User: The target is the ribonuclease toxin immunity protein CdiI from Stenotrophomonas. What chemical problem does its surface pose for a minibinder?

Target sequence: MIMLSLFEAYDDRDPQWVAKAYFDRIYELGIFVRVVGQLSSGNGYGVDGAYCAFPDPDSFYEEDRFEGVRFIYGQGDGAETLFLSGAEFFALMEAACKSYVESAGEGGVELIKIISESPLR

Starting binder, 92 residues: MLSPEERRRRGAEYAAVGRRLDRALKMLGVPAPLTRALVKRFLEIAETDPEKREELAALIDEWYDVKDSGGGSLASEERKSELVARIIAILQ

The two are predicted to dock like this:
Amino acid sequence: MIMLSLFEAYDDRDPQWVAKAYFDRIYELGIFVRVVGQLSSGNGYGVDGAYCAFPDPDSFYEEDRFEGVRFIYGQGDGAETLFLSGAEFFALMEAACKSYVESAGEGGVELIKIISESPLR
Amino acid sequence: MLSPEERRRRGAEYAAVGRRLDRALKMLGVPAPLTRALVKRFLEIAETDPEKREELAALIDEWYDVKDSGGGSLASEERKSELVARIIAILQ
Repeated sequence: MIMLSLFEAYDDRDPQWVAKAYFDRIYELGIFVRVVGQLSSGNGYGVDGAYCAFPDPDSFYEEDRFEGVRFIYGQGDGAETLFLSGAEFFALMEAACKSYVESAGEGGVELIKIISESPLR
Repeated sequence: MLSPEERRRRGAEYAAVGRRLDRALKMLGVPAPLTRALVKRFLEIAETDPEKREELAALIDEWYDVKDSGGGSLASEERKSELVARIIAILQ
């Protein structure tokens, strides 16, 4: 069965919708397993209109010295930003992964290993 | 022989390109410590090797062109990864 998204119906009243939209976007692109591999190691990944970033406390740029995990979804002035705690981030990533495995997408076994071994747990 | 004004202007220009490089590397998941080292290396090259500076700037511009016009396709993501790999190879 082909799934159109990893998360069931959500809208802008869902406090995590920005992050759910991010995961659905990388799923739609067909790069979910690769991107989760990077996120599970604490390295961000961004596509046009969707970006997940980890803090860089040693950055020269103040905007990169945030706490938590930052999600951005949308274009230009319409983009929305959400910060999740590390625990909220990991729980949501795990939920996305479980949905992906249920979709029987390629790389589900590898994804389970990636999540189980993640230093972010 | 650059004037002090020209040196300041050129320095500001390189810093702006360095910021663009920092963002591109982080968006493709390059770890922050490595990103900082690569940007520092870029700034060093920009002052001493005009041929590599121009090559790097062109690759960085192309990366952003792909990001801004690619519509988020798988092909554009693969192209962005290839461009970053080429940039890193020049900086090392």

Expert: The site mixes acidic side chains, tyrosine rings, aliphatic groups and exposed backbone. A binder has to cover the nonpolar parts while compensating the polar ones for the water they lose. Every structure and binding effect discussed here is computed, not measured. Each round changes the incumbent, the best design so far.

User: The first round changes binder Lys26 to His, in helix 1. What happens?

Expert: The variant is predicted to bind much more weakly. Lys26 rests against target Asp56 and forms salt bridges with it and Asp64, whereas histidine only grazes target Gly44 and Asp64. Binder Leu28 also loses its contact with target Tyr45. Histidine is shorter and mostly neutral, so it probably lacks the reach and charge these carboxylates call for. The starting design remains the incumbent.

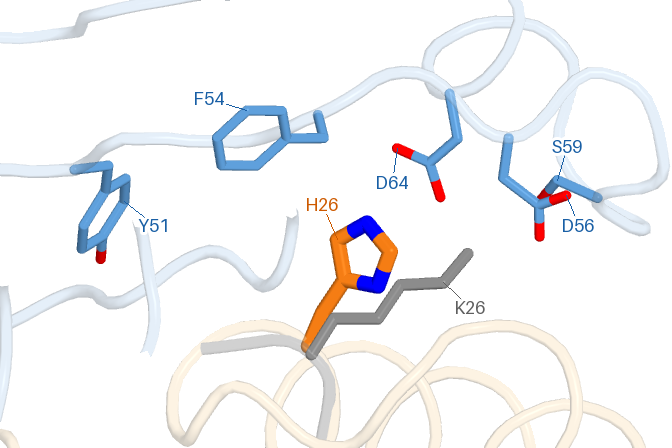
Binder Lys26 to His, with the old side chain gray, the new one orange, and target Tyr51, Phe54, Asp56, Ser59 and Asp64 blue. In every panel, a dashed line is a polar contact in that particular model; the description keeps to bonds found in a majority of the models.

User: What about binder Arg36 to Lys in helix 2, with Ser73 to Ala in a loop?

Expert: Predicted binding is far weaker, and neither change is kept. Arg36 pairs with target Asp56 and Asp58, while Ser73 only brushes target Leu29. The variant cannot be placed reliably, so its contacts are unknown. Lysine keeps the charge, which hints that arginine's broad guanidinium group matters, but the loop change could also be responsible.

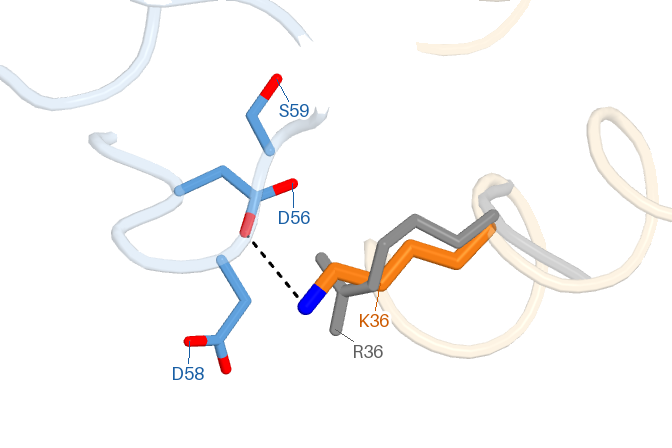
Binder Arg36 to Lys, beside target Asp56, Asp58 and Ser59.

User: And binder Arg19 to Trp in helix 1, with Lys67 to Ile in helix 3?

Expert: The modelled interaction is about the same, so the incumbent stays. Arg19 lies against target Tyr61 and forms salt bridges with Glu63 and Asp64. Tryptophan gives those bridges up but still covers the tyrosine, adding a backbone hydrogen bond to it and a hydrogen bond to target Glu63. That may be an even trade. Binder position 67 hardly reaches target Asp48 with either side chain.

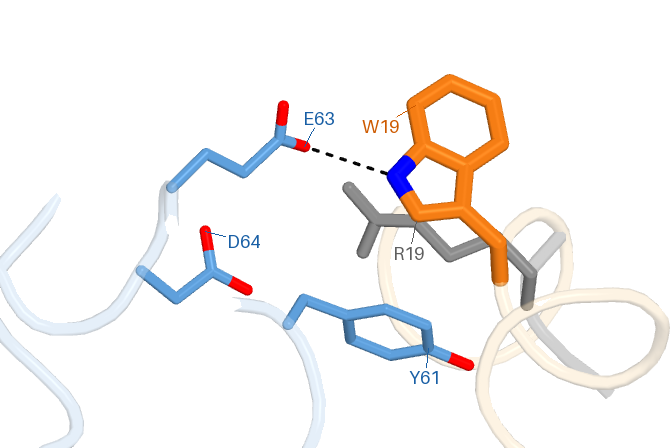
Binder Arg19 to Trp, near target Tyr61, Glu63 and Asp64.

User: Suppose the binder changes Asp22 to Phe in helix 1 and Pro31 to Leu in the following loop.

Expert: That design is much less likely to bind, by the model, and is dropped. Asp22 touches target Tyr61, close to the like charge of Asp64, and Pro31 sits against target Asn43. No dependable arrangement emerges for the variant. A bulky ring might crowd the interface, or losing proline might loosen the loop; this round cannot separate them.

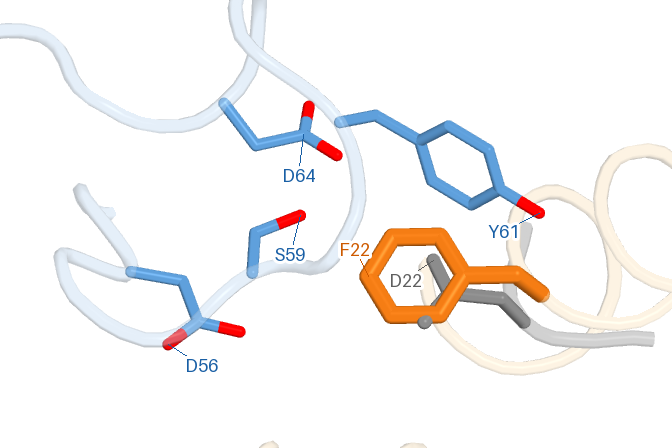
Binder Asp22 to Phe, with target Asp56, Ser59, Tyr61 and Asp64.

User: How do binder Lys26 to Leu and Arg36 to Asn fare together?

Expert: The modelled interaction gets far weaker, leaving the incumbent in place. The original residues both form salt bridges with target Asp56, the lysine also reaching Asp64 and the arginine Asp58. The new complex is too uncertain to read, but removing positive charges that face an acidic patch is a plausible cause.

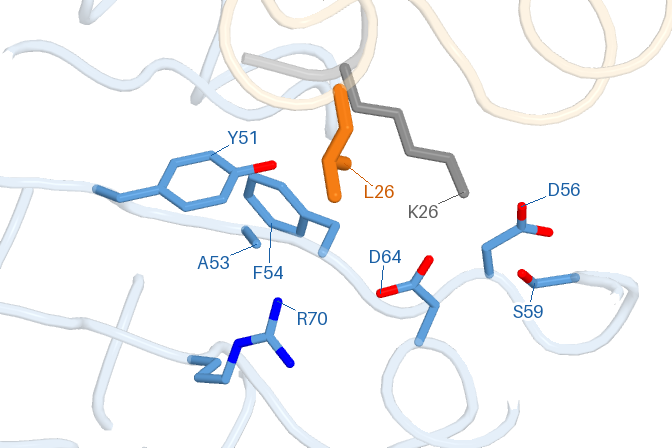
Binder Lys26 to Leu, overlaid on the earlier design's pose, near target Phe54, Asp56, Asp64 and Arg70.

User: What follows from binder Gly29 to Ser, in the loop after helix 1, plus Arg36 to Trp?

Expert: This pair is predicted to bind much more weakly and is set aside. Gly29 makes a backbone-to-backbone hydrogen bond with target Gly44, and glycine may permit a turn that serine resists. Tryptophan, meanwhile, cannot replace the salt bridges of Arg36. Without a trustworthy structure for the variant, either explanation remains an inference.

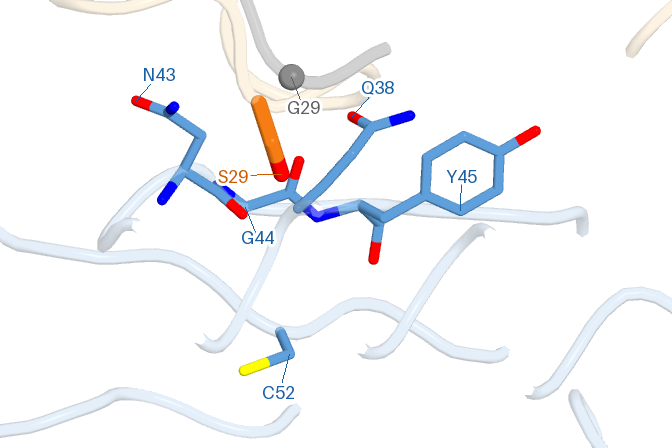
Binder Gly29 to Ser, superimposed on the earlier design's pose, with target Gln38, Asn43, Gly44, Tyr45 and Cys52.

User: Next come binder Arg23 to Phe in helix 1 and Gly72 to Leu in the loop before helix 4.

Expert: The variant is predicted to bind more tightly and becomes the incumbent. Arg23 has no consistent partner, whereas phenylalanine lies against target Tyr51. Gly72 only skims the surface, but leucine settles against target Arg25, Glu28, Leu29 and Val47, and binder Leu74 gains contact with that Leu29 too. Burying more nonpolar surface probably helps, though this round alone cannot credit either change.

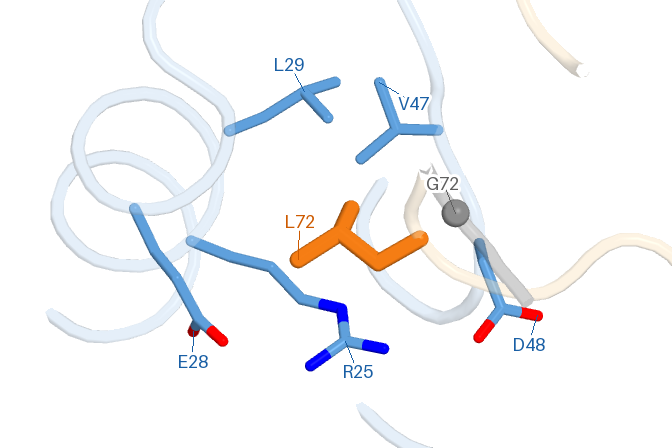
Binder Gly72 to Leu, among target Arg25, Glu28, Leu29, Val47 and Asp48.

User: What does binder Leu28 to Arg do, at the end of helix 1?

Expert: Predicted binding is stronger, and Arg28 is carried forward. Leucine rests on target Tyr45. Arginine preserves that contact and adds a hydrogen bond to the backbone of target Gly46, so it seems to suit a spot offering both a ring to lean on and a polar partner. Binder Met27 also gains contact with target Gly44 and Ala53, and binder Lys67 with target Tyr51.

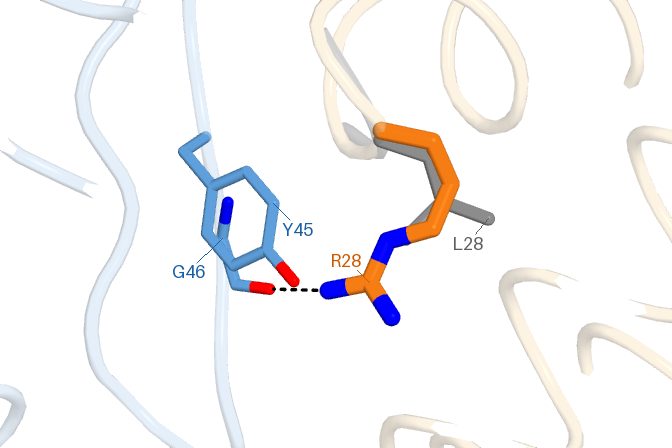
Binder Leu28 to Arg, beside target Tyr45 and Gly46.

User: How about binder Asp22 to His with Lys26 to Tyr?

Expert: By the model, this variant is far less likely to bind, so the incumbent holds. His22 keeps the contact with target Tyr61 and hydrogen bonds to Asp64. Tyr26 bonds to the backbone of target Phe54 but forfeits the salt bridges to Asp56 and Asp64, and binder Lys67 leaves target Tyr51. As in the first round, losing the lysine's charge is the likely cost.

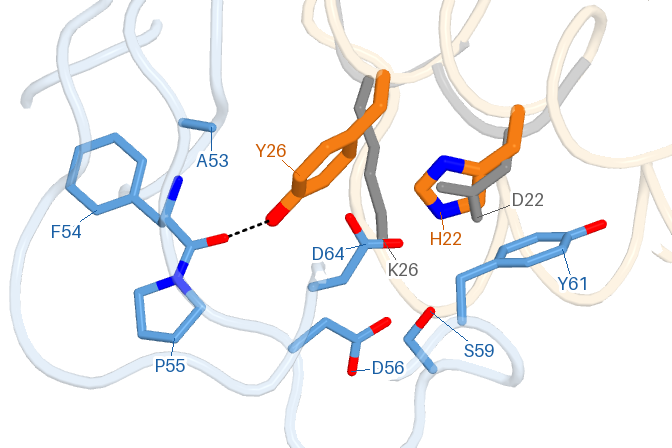
Binder Lys26 to Tyr and Asp22 to His, near target Phe54, Asp56, Tyr61 and Asp64.

User: And binder Phe23 to Arg, restoring the starting residue?

Expert: Predicted binding is essentially unchanged, and Phe23 stays. Arginine loses the ring's contact with target Tyr51, and binder Met27 and Val39 lose some packing. In exchange, binder Leu72 and Glu77 gain hydrogen bonds with target Asp48, and binder Glu78 pairs with target Arg34. Phenylalanine looks dispensable here, which suggests that Leu72 supplies most of their earlier joint gain.

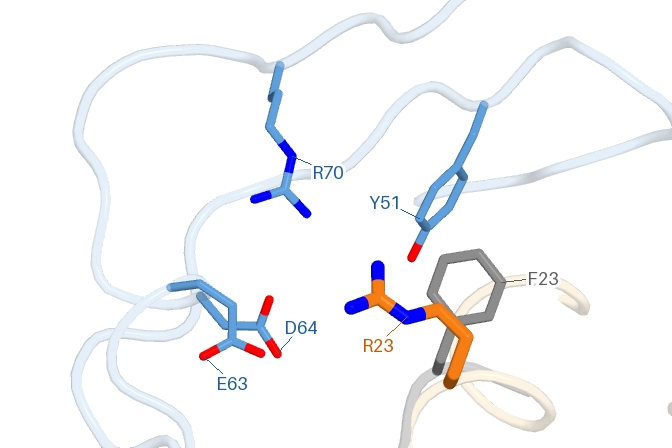
Binder Phe23 to Arg, with target Tyr51, Glu63, Asp64 and Arg70.

User: What happens with binder Glu77 to Tyr, in helix 4?

Expert: The modelled interaction gets much weaker, so Glu77 is retained. Glutamate lies against target Leu29 and Val47; tyrosine instead meets target Ile31, Arg34 and Tyr45, hydrogen bonding to the arginine. Binder Asp68 gains target Asp48, but binder Pro31 and Lys67 lose packing, and Arg36 loses its salt bridge to target Asp58. The large ring may find room only by shifting the whole binder.

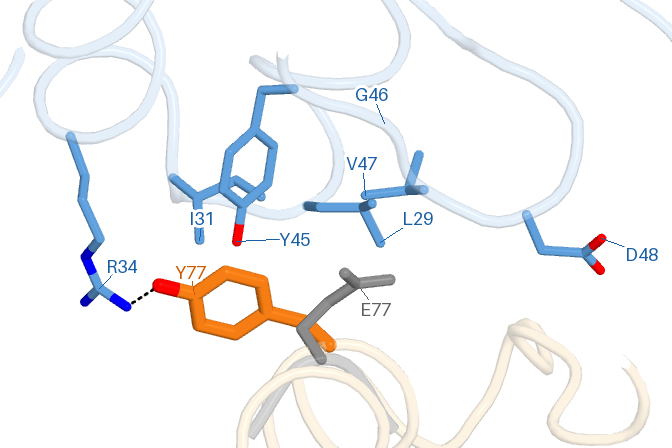
Binder Glu77 to Tyr, among target Leu29, Ile31, Arg34, Tyr45 and Val47.

User: Consider binder Gly29 to Asn together with Arg36 to Glu.

Expert: Predicted binding is much weaker, and both changes are discarded. The variant has no convincing placement on the target. Glutamate would put negative charge where arginine pairs with target Asp56 and Asp58, making repulsion a reasonable guess. Asparagine could also disturb the binder's backbone bond to target Gly44.

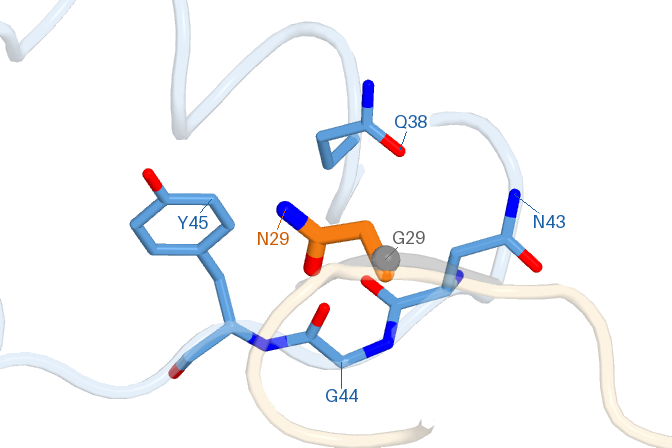
Binder Gly29 to Asn, overlaid on the earlier design's pose, beside target Gln38, Asn43, Gly44 and Tyr45.

User: What about binder Ala15 to Val and Arg19 to Lys, both in helix 1?

Expert: The variant is predicted to bind about as tightly as the incumbent, which stays. Alanine makes only glancing contact with target Tyr61, while valine has a backbone hydrogen bond to it. Lysine keeps arginine's contacts with target Tyr61 and Glu63 but not the salt bridge to Asp64. Together with the tryptophan variant, this suggests that binder position 19 accepts several long side chains.

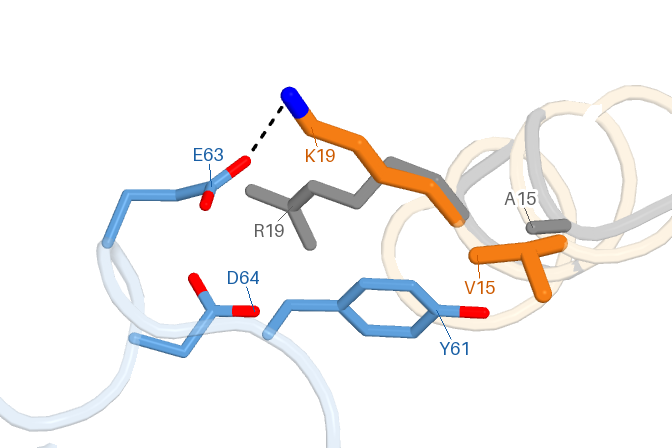
Binder Arg19 to Lys and Ala15 to Val, near target Tyr61, Glu63 and Asp64.

User: And binder Leu74 to Ile, in helix 4?

Expert: The modelled interaction holds roughly steady, and Leu74 remains. Both isomers rest against target Leu29, so this nonpolar contact appears indifferent to where the side chain branches.

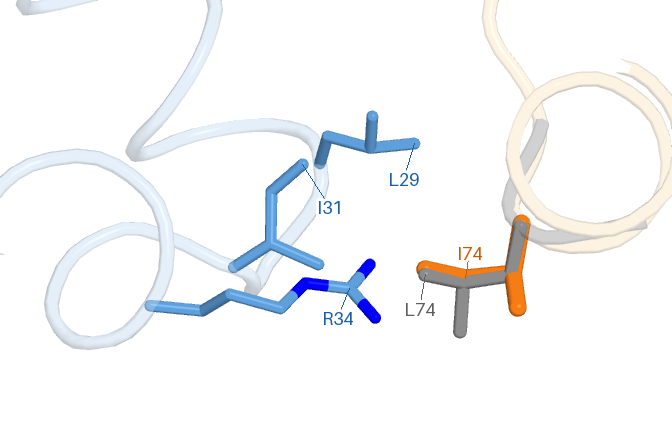
Binder Leu74 to Ile, with target Leu29, Ile31 and Arg34.

User: How does the binder fare with Arg36 to Met and Leu72 to Ile?

Expert: It is predicted to bind far more weakly, so neither is adopted. Methionine still touches target Asp58 but cannot form salt bridges with it or Asp56. Isoleucine keeps target Arg25 and Leu29 while losing Glu28, Val47 and Asp48. Binder Met27 and Val39 also lose packing. Lost charge pairing and a poorer fit for the beta-branched side chain could each contribute.

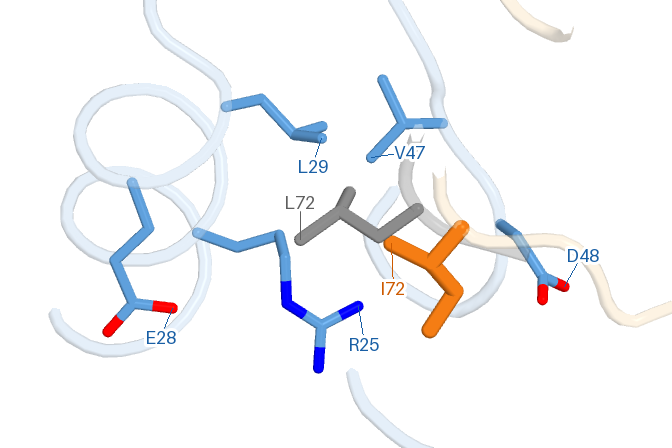
Binder Leu72 to Ile, among target Arg25, Glu28, Leu29, Val47 and Asp48.

User: What of binder Gly18 to Glu in helix 1, with Leu74 to Gln?

Expert: Predicted binding is weaker, and the incumbent stands. Glycine scarcely meets target Tyr61, whereas glutamate lies against it and forms a hydrogen bond. Glutamine trades leucine's packing on target Leu29 for a bond to its backbone, and binder Met27, Val39 and Lys67 lose contacts. The new hydrogen bonds may not repay the cost of stripping water from these polar groups.

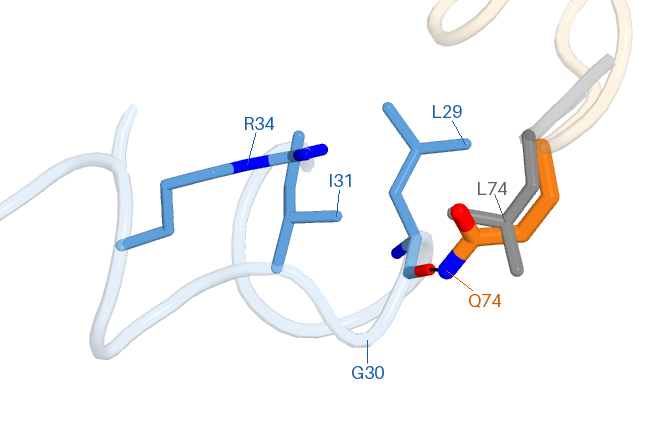
Binder Leu74 to Gln, beside target Leu29, Gly30, Ile31 and Arg34.

User: Suppose the changes are binder Lys40 to Val, in helix 2, and Glu77 to Leu.

Expert: The model makes this design much less likely to bind, and it is not kept. Valine loses lysine's faint contact with target Phe60. Leucine meets target Ile31 instead of Leu29 and Val47. Binder Asp68 gains a bond to the backbone of target Asp48, while binder Met27, Pro31 and Lys67 lose packing. The resemblance to the Tyr77 variant points toward position 77, without clearing the valine.

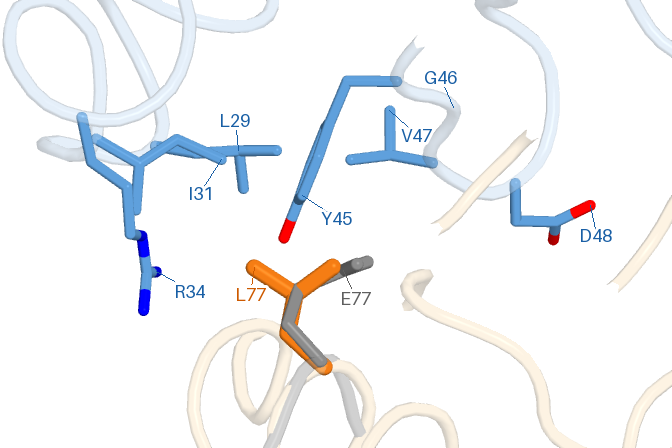
Binder Glu77 to Leu, near target Leu29, Ile31, Val47 and Asp48.

User: And binder Gly11 to Ala with Asp22 to Asn, both in helix 1?

Expert: The modelled interaction gets stronger, and both changes join the incumbent. Asp22 sits near the like charges of target Asp56 and Asp64. Neutral, similarly sized asparagine keeps the contact with target Tyr61 and hydrogen bonds to Asp64. Nearby, binder Lys26 and Arg36 lose their respective salt bridges to target Asp56 and Asp58 but gain other packing, and binder Val39 reaches target Tyr61. Relief of repulsion is plausible, although Ala11, with no lasting target contact, may help by stabilizing the helix.

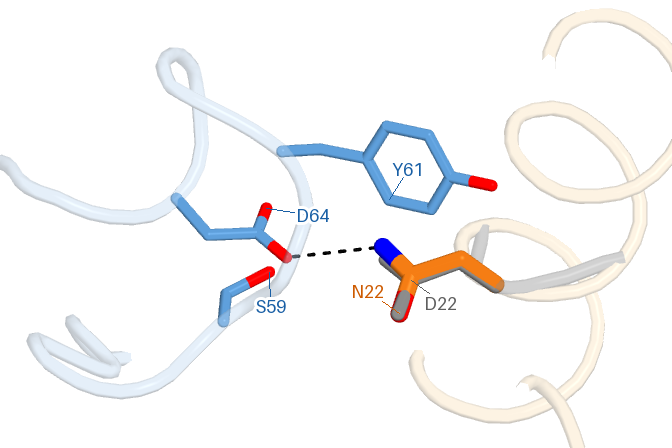
Binder Asp22 to Asn, with target Ser59, Tyr61 and Asp64.

User: Which design is best overall?

Expert: It is this incumbent, carrying Gly11 to Ala, Asp22 to Asn, Arg23 to Phe, Leu28 to Arg and Gly72 to Leu. It is predicted to bind far more tightly than the start, with a confidently modelled interface.

Final binder: MLSPEERRRRAAEYAAVGRRLNFALKMRGVPAPLTRALVKRFLEIAETDPEKREELAALIDEWYDVKDSGGLSLASEERKSELVARIIAILQ

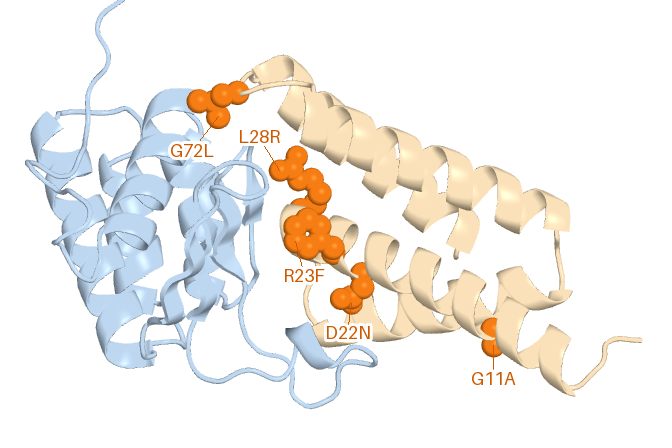
The whole final complex, with the target pale blue, the binder pale orange and the side chains that differ from the start as orange spheres.

User: So what does this target want from a binder?

Expert: The predictions favor positive charge facing target Asp56 and Asp64, supplied by binder Arg36 and Lys26, with a small neutral amide at binder position 22. The case for Lys26 is more direct, since Arg36 is only ever changed alongside something else.

In the middle of the site, they favor binder Met27 and Gly29 bonding backbone to backbone with target Gly46 and Gly44, while binder Arg28 covers target Tyr45 and adds hydrogen bonds. Around target Leu29 and Val47, they favor a binder with leucine at 72, leucine or isoleucine at 74, and glutamate retained at 77. Binder positions 19 and 23, beside target Tyr61 and Tyr51, are more permissive.

What the predictions argue against is removing the positive charges opposite the acidic patch, putting tyrosine or probably leucine at binder position 77, and gaining a local hydrogen bond at the expense of packing across the rest of the interface.